# Fitting a minibinder to a bacterial CBS domain-containing protein

A surface that mixes oily and polar groups poses an awkward chemical problem. A partner gains by covering hydrocarbon, but must compensate each polar group that it separates from water. This site on a bacterial CBS domain-containing protein is such a surface, with leucines, alanines and isoleucines lying among charged and hydrogen-bonding side chains.

The target sequence is: MKTIRDILAKKGPEVWVVGPDAPVLDALHYMAQKNVGALLVMKGDEVVGILSERDYARKVILKGRSSKDTPVKDIMTDRVLFVQPDIKVAEALALMTDKRIRHLPVLESGKPVGFVSIGDLVKAIIEDQKFVIEQLENYINIRW

The starting minibinder, 70 residues long, is: SVRDKLGRVVEIFEEVLYAFKDDEDLDIYMRLSYRRRDGREVLKVRVFVNSPSGPRAAVELLRRIREALQ

Predicted starting complex, target first:
Amino acid sequence: MKTIRDILAKKGPEVWVVGPDAPVLDALHYMAQKNVGALLVMKGDEVVGILSERDYARKVILKGRSSKDTPVKDIMTDRVLFVQPDIKVAEALALMTDKRIRHLPVLESGKPVGFVSIGDLVKAIIEDQKFVIEQLENYINIRW
Amino acid sequence: SVRDKLGRVVEIFEEVLYAFKDDEDLDIYMRLSYRRRDGREVLKVRVFVNSPSGPRAAVELLRRIREALQ
């Protein structure tokens, strides 16, 4: 029954952003500084893409240029799926699996309010299952 | 500097990807992080491998990074 809102409450609401014209190398520095594997790409108030270290690795050779000379817009994923905070974690994970995406920006009232990875969702599901197991074990012990 | 080290690591990564460019199934990437240790900023490099040919590329990448940053 966990929602994306629950994940953001624990993870924090930070959304790290880069411009589409920034050099990819600058974006990689920023990811390293923030200790994240992806950035939301925004042009003004408009979400225009997602840049991830994994997608960068897959695309950099196709561009024939170094990350110093390549703008974010040339490497980013520009087909962005959004979710609202009340979507359930299991539904969001199913969506990410079906669409083969690893990151979801979270919008509320047209504004970015969060950014979650497939790892965030998997962690939340694992922690939820662990809690259920612990409650069942305690119930059995009490009866004895 | 740690920023210069990151730039060098990225160059090496791109060279290794180019050396393995004919492997269409290669699936490897890095997670780069700046960390503070003993009052100094250091670069942490983690390599992720998601393909059968990936370990060869990862070994080469880590070997070259270690050599370049010593």
């Amino acid at each position: 029954m966990k929602t994306i809102r629950d994940i953001l409450a624990k993870k924090g609401p930070e959304v790290w952003v880069v411009g589409p014209d920034a050099p990819v190398l600058d974006a990689l520095h920023y990811m390293a500084q923030k200790n994240v594997g992806a950035l939301l790409v925004m042009k003004g108030d408009e979400v225009v893409g997602i840049l991830s270290e994994r997608d960068y690795a897959r695309k950099v050779i196709l561009k024939g240029r170094s990350s110093k000379d390549t703008p974010v817009k040339d490497i980013m994923t520009d087909r962005v799926l959004f979710v609202q905070p009340d979507i359930k974690v299991a539904e969001a994970l199913a969506l990410m699996t079906d669409k083969r995406i690893r990151h979801l920006p979270v919008l509320e009232s047209g504004k970015p309010v969060g950014f979650v990875s497939i790892g965030d969702l998997v962690k939340a599901i694992i922690e939820d299952q662990k809690f259920v197991i612990e409650q069942l074990e305690n119930y059995i012990n009490i009866r004895w | 500097s740690v920023r210069d080290k990151l730039g060098r690591v990225v160059e090496i990564f791109e060279e290794v990807l180019y050396a393995f460019k004919d492997d269409e199934d290669l699936d490897i990437y890095m997670r780069l992080s700046y960390r503070r240790r003993d009052g100094r900023e250091v670069l942490k490099v983690r390599v992720f491998v998601n393909s059968p040919s990936g370990p060869r590329a990862a070994v080469e990448l880590l070997r070259r990074i270690r050599e370049a940053l010593q």

All structures and binding effects here are computed, not measured. Each mutant is made from the template, meaning the best design so far, and is compared with it.

## Helix 1 and strand 1

Problem: The first mutant changes G to H at position 7 and L to W at position 17, both in the binder's helix 1. What do these rings do?

Solution: Computed binding goes down sharply. In the template, G7 grazes target L25, and L17 rests against target A57 and I61. The mutant cannot be placed reliably on the target. Crowding is a plausible cause, though either substitution could be responsible.

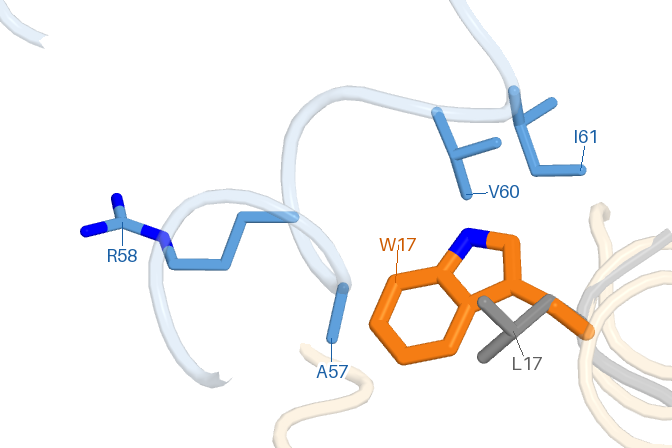
L to W at position 17 is overlaid on the template's pose, with the old side chain gray, the new one orange, and target A57, R58, V60 and I61 blue. Here and below, any dashes link polar atoms that lie close in one sampled model; only those that persist from model to model count as bonds in the text.

Problem: In binder strand 1, what follows from Y to W at position 29 together with R to Y at position 31?

Solution: The pair is computed to be strongly unfavorable. Binder Y29 lies against target E53 and R54, and binder R31 against target G37. With no dependable model of the new complex, the effects of a wider ring and a lost positive charge cannot be separated.

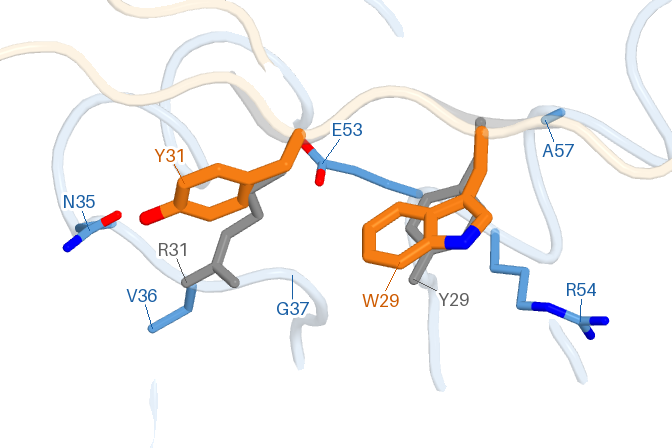
Y to W at position 29 and R to Y at position 31 are overlaid on the template's pose near target G37, E53 and R54.

Problem: Further along that strand, how do S to N at position 33 and Y to P at position 34 fare?

Solution: Computed binding falls steeply. Binder S33 hydrogen-bonds to target N35. Binder Y34 hydrogen-bonds to target H29, covers A32 and Q33, and pairs its backbone with that of A32. Proline lacks both the phenol and a backbone NH, which may explain why no convincing arrangement emerges, although asparagine could contribute.

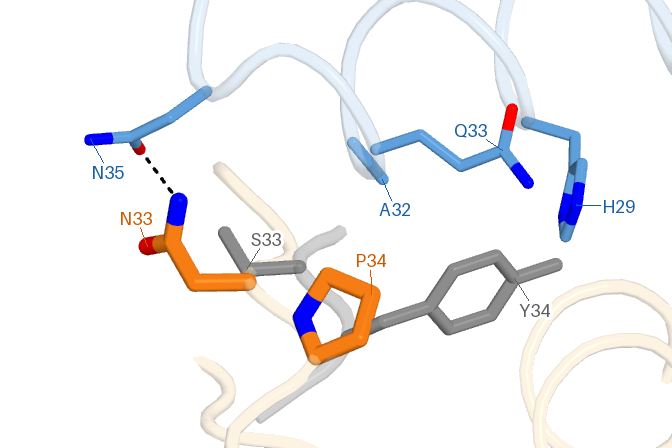
Y to P at position 34 and S to N at position 33 appear with target H29, A32, Q33 and N35.

Problem: What if the binder takes V to M at position 10, in helix 1, and S to L at position 33?

Solution: There is a large drop in computed binding. Binder V10 nestles against target L25 and L28, where methionine may be too long, and a leucine side chain cannot make serine's hydrogen bond to target N35. Both reasons are inferences, since the mutant's placement is uncertain.

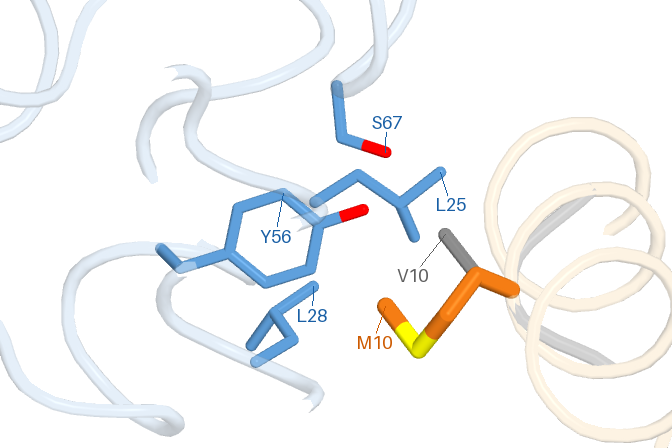
V to M at position 10 is superimposed on the template's pose beside target L25, L28, Y56 and S67.

Problem: How does helix 1 respond to L to T at position 6 with V to N at position 10?

Solution: This mutant is computed to be much less favorable. Binder L6 leans on target H29, and V10 meets the two target leucines. No trustworthy new contacts are available, but polar side chains would probably cover this patch poorly, and both are weak helix formers.

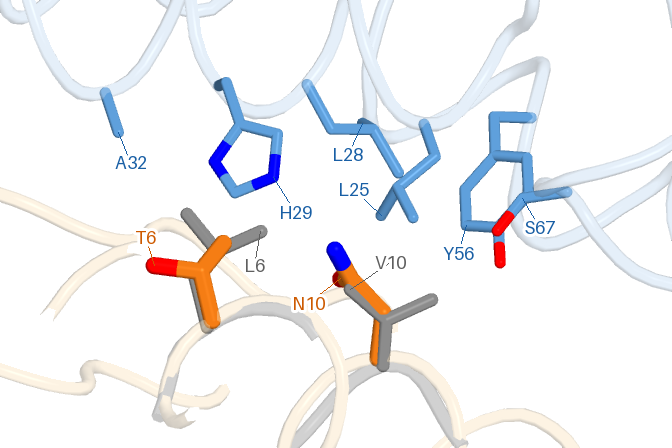
V to N at position 10 and L to T at position 6 are overlaid on the template's pose near target L25, L28 and H29.

## The strands and the neighboring helix

Problem: In binder strand 2, what is the effect of R to V at position 46?

Solution: Computed binding stays about level, and the substitution is not kept. Neither side chain touches the target persistently, which fits the lack of change.

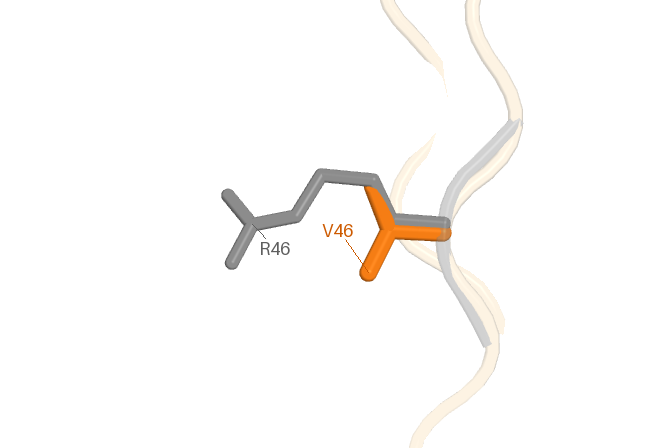
R to V at position 46 is shown with no target residue near enough to draw.

Problem: What happens with Y to R at position 18, in helix 1, and Y to I at position 34?

Solution: Computed binding goes far down, leaving no clear binding mode. Binder Y18 only brushes target I61, whereas Y34 is closely engaged. Isoleucine cannot supply tyrosine's hydrogen bond to target H29, making it a reasonable suspect, though the pair does not isolate it.

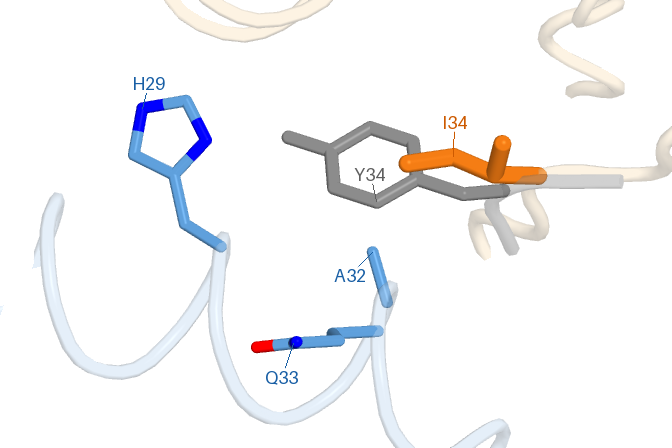
Y to I at position 34 is laid over the template's pose beside target H29, A32 and Q33.

Problem: What does G to D at position 7 do alone?

Solution: It is computed to be highly unfavorable. Glycine lets helix 1 pass close to target L25, and with aspartate the complex is no longer well defined. Since the earlier histidine mutant also suffers, there may be little room for a side chain here. A charge beside leucine could add to the cost.

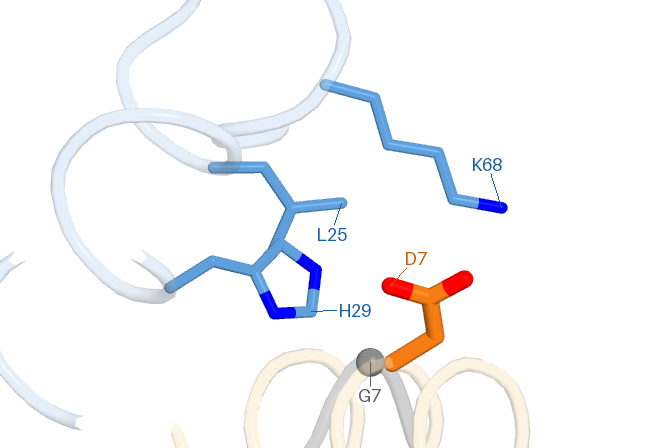
G to D at position 7 is overlaid on the template's pose near target L25, H29 and K68.

Problem: S to T at position 33 keeps a hydroxyl and adds a methyl group. Does it matter?

Solution: Computed binding goes down, though less drastically. Threonine could in principle preserve the hydrogen bond to target N35, yet the mutant has no reliable placement. Asparagine, leucine and threonine are all larger than serine, suggesting a tight space.

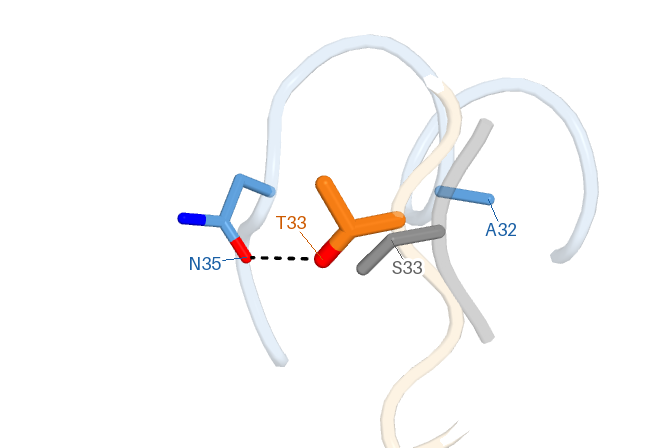
S to T at position 33 appears with target A32 and N35.

Problem: In strand 2, what comes of pairing R to V at position 46 with V to A at position 49?

Solution: Computed binding goes up, and both substitutions enter the template. Neither position holds a lasting target contact before or after, so contacts do not explain the gain. Because V46 alone is neutral, A49 appears to matter, by itself or in combination.

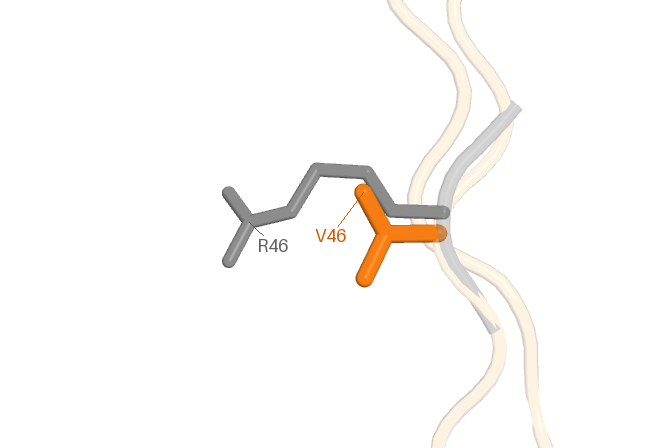
R to V at position 46 is shown without target residues, none being close enough to draw.

## The two helices and strand 1

Problem: How does L to Y at position 17 play out in helix 1?

Solution: Computed binding drops heavily. In this template, L17 lightly touches target A57, V60 and I61, while the tyrosine mutant finds no convincing fit. Together with the tryptophan mutant, this suggests that the shallow hydrophobic contact suits leucine better than a large ring.

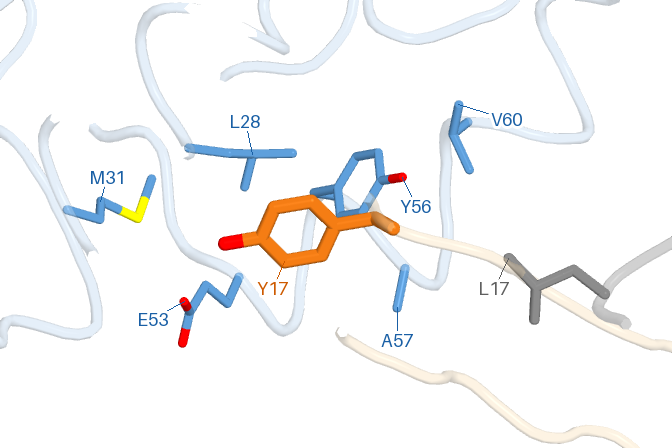
L to Y at position 17 is superimposed on the template's pose near target E53, Y56, A57 and V60.

Problem: In binder helix 2, what follows from P to E at position 55?

Solution: The substitution is computed to be favorable and joins the template. Neither residue steadily contacts the target. The binder shifts, and its D27 loses a salt bridge to target R54. Replacing proline might ease the helix, but the contacts offer no explanation.

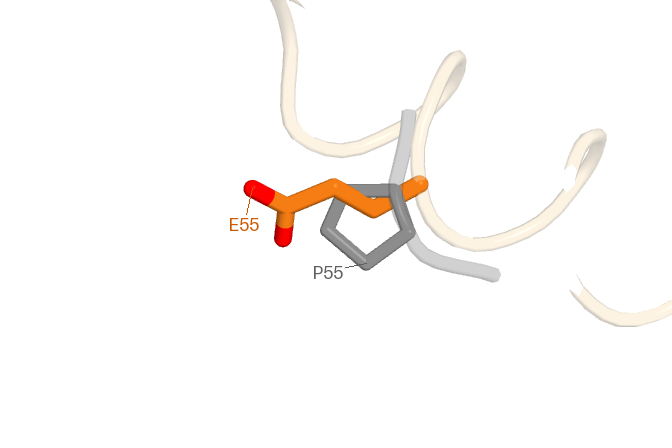
P to E at position 55 is shown with no target residue within drawing range.

Problem: What does reversing a strand 1 charge, R to E at position 31, do?

Solution: Computed binding plunges. In the current template, R31 lies against target V36, G37 and E53 and forms a salt bridge with E53. Glutamate would probably turn that attraction into repulsion, although the mutant's geometry is unresolved. The earlier tyrosine removes the positive charge too.

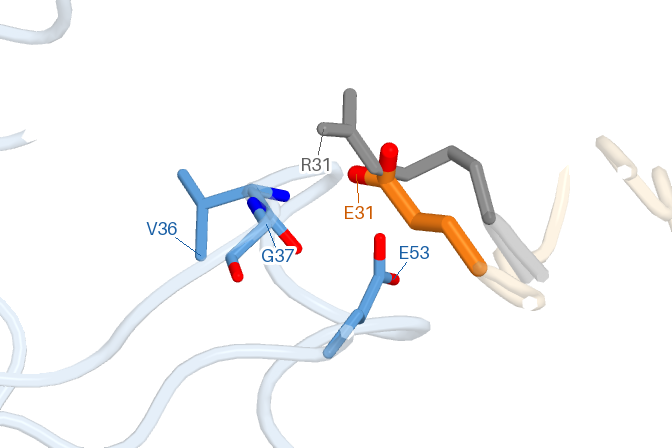
R to E at position 31 is overlaid on the template's pose beside target V36, G37 and E53.

Problem: How does one polar ring compare with another in Y to H at position 34?

Solution: Histidine is computed to be far less favorable. It keeps the backbone hydrogen bond to target A32 and still covers A32 and Q33, but loses the hydrogen bond to target H29. As the binder shifts, its R3 hydrogen-bonds to that histidine, its L17 replaces Y18 against target I61, and its D27 regains the salt bridge to target R54. These do not compensate, suggesting that tyrosine's far-reaching hydroxyl matters. Proline and isoleucine lack it as well.

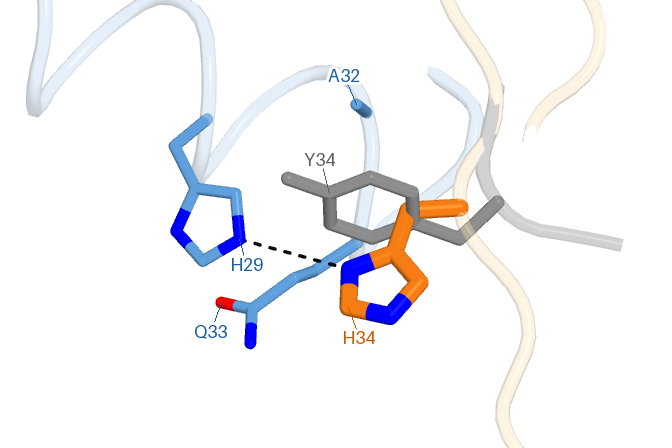
Y to H at position 34 appears with target H29, A32 and Q33.

Problem: In helix 1, what results from R to L at position 3 with V to L at position 10?

Solution: Computed binding goes down greatly, and no dependable complex emerges. Template R3 forms a salt bridge with target D26 and rests on target H29. Leucine gives up that charge, while at position 10 it may crowd target L25 and L28. Either could account for the loss.

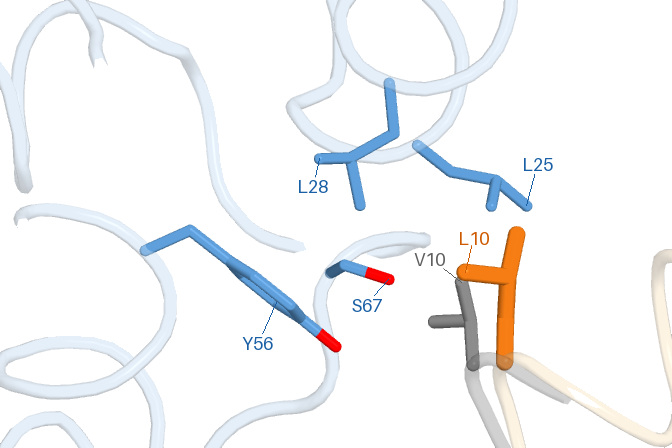
V to L at position 10 is laid over the template's pose near target L25, L28, Y56 and S67.

Problem: What about E to F at position 14, in the same helix?

Solution: The computed effect is strongly unfavorable. Binder E14 lies against target Y56 and hydrogen-bonds to it and to both the side chain and backbone of target S67. Phenylalanine cannot accept those bonds, a likely reason why the mutant has no clear seat.

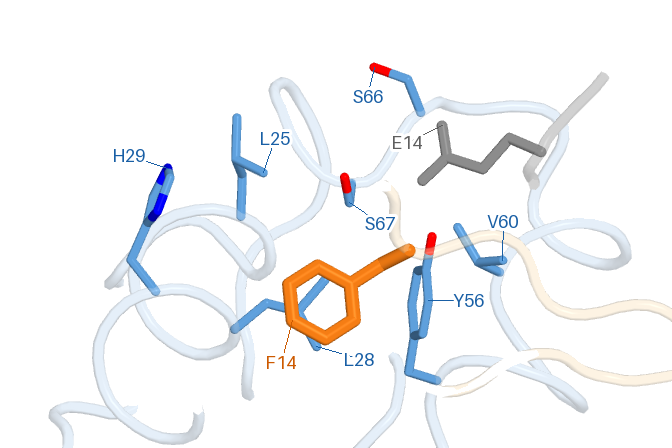
E to F at position 14 is overlaid on the template's pose near target Y56, V60, S66 and S67.

## Along strands 1 and 2

Problem: In strand 1, how does I to M at position 28 fare?

Solution: Computed binding goes down. Both side chains merely skim target A57, but the binder moves. Its L17 settles against target A57 and I61 and its D27 pairs with target R54, while its Y18 leaves I61 and its S33 loses the hydrogen bond to target N35. Beta-branched isoleucine may hold the strand in a more suitable shape.

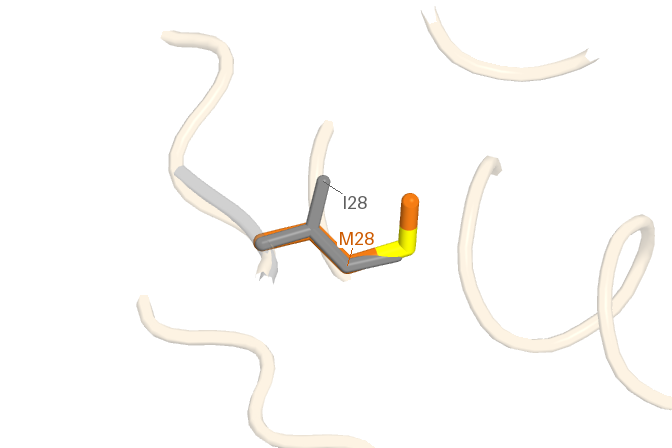
I to M at position 28 is shown with no target residue close enough to include.

Problem: Also in strand 1, what follows from Y to H at position 29 with R to F at position 37?

Solution: Computed binding goes up, and the template takes both substitutions. Binder H29 keeps tyrosine's contact with target R54 but not with E53. Binder F37 grazes target Y139, where arginine has no lasting contact, and a shift brings binder L62 against target N138. The repositioning may help, but neither substitution can be credited alone.

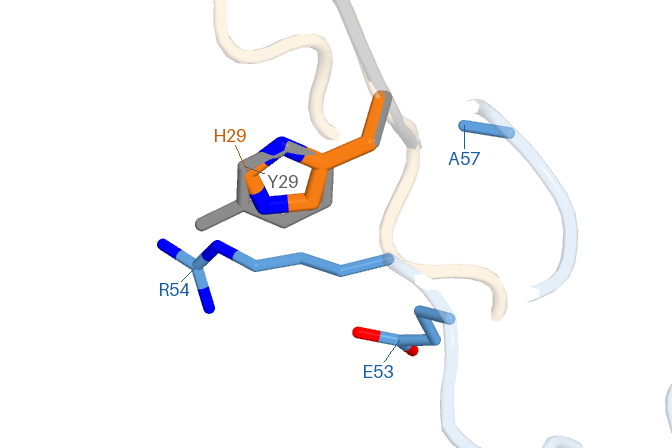
Y to H at position 29 appears near target E53, R54 and A57, with the old binder laid onto the new pose.

Problem: In strand 2, what do V to E at position 42 and L to F at position 43 do?

Solution: Together they are computed to be very unfavorable. Binder V42 loses light contact with target Y139, I140 and N141, and position 43 loses its touch on I140. The binder shifts, breaking the hydrogen bonds from its S33 to target N35 and its Y34 to target H29, and pulling its L6 off target L28. Binder S33 now simply rests against N35, and binder R3 gains polar bonds to target D26 and H29. The cost may therefore arise largely away from the substituted positions.

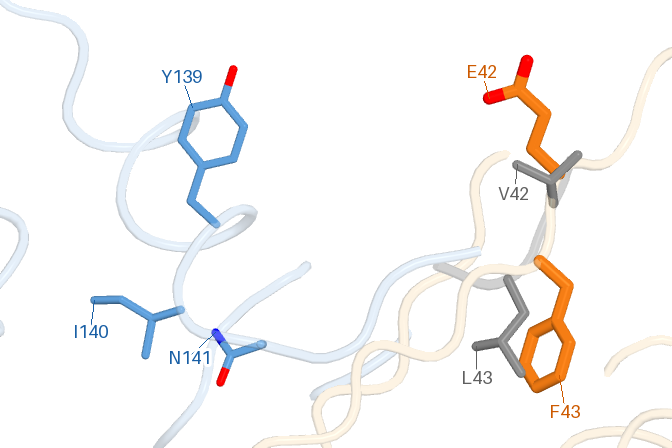
V to E at position 42 and L to F at position 43 appear with target Y139, I140 and N141.

## The whole interface

The best design carries Y to H at position 29, R to F at position 37, R to V at position 46, V to A at position 49 and P to E at position 55. Its computed binding is far above that of the start, and its interface is predicted with confidence.

Its sequence is: SVRDKLGRVVEIFEEVLYAFKDDEDLDIHMRLSYRRFDGREVLKVVVFANSPSGERAAVELLRRIREALQ

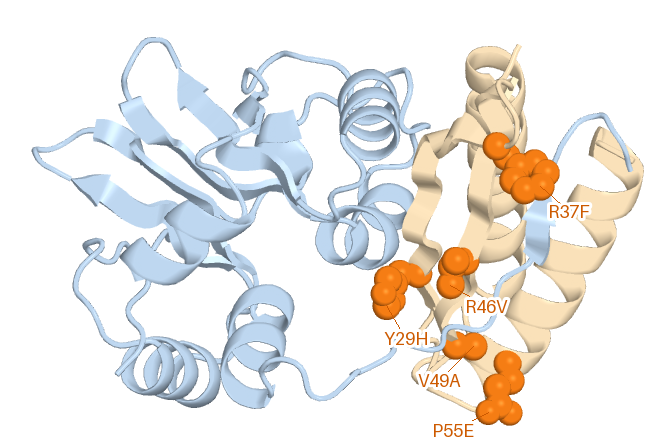
The final complex shows the target in pale blue and the binder in pale orange, with side chains that differ from the start as orange spheres.

On binder helix 1, the predictions favor glycine at position 7, a hydrogen-bonding glutamate at 14 for target Y56 and S67, and leucine at 17 beside target I61. Hydrophobic L6 and V10 cover the target's leucine patch, although they are varied only in pairs of substitutions. Binder F13, never varied, rests on target Y56 and A57.

On strand 1, they favor a positive R31 opposite target E53, a small hydroxyl at position 33 for target N35, and Y34 reaching target H29 while its backbone pairs with target A32.

The final model also engages the target's C-terminal segment. Binder K44 forms a salt bridge with target E137, which V46 also touches. Binder V45 and I65 meet target I140, F48 meets Q135, and L62 meets N138. The separate worth of these contacts is unknown.

The predictions disfavor large rings at positions 14 and 17, added bulk at 7 and 33, a negative charge at 31, and replacing the tyrosine at 34. They favor keeping that central set of contacts intact while varying its surroundings, checking each time whether a shift in the binder disturbs its hydrogen bonds.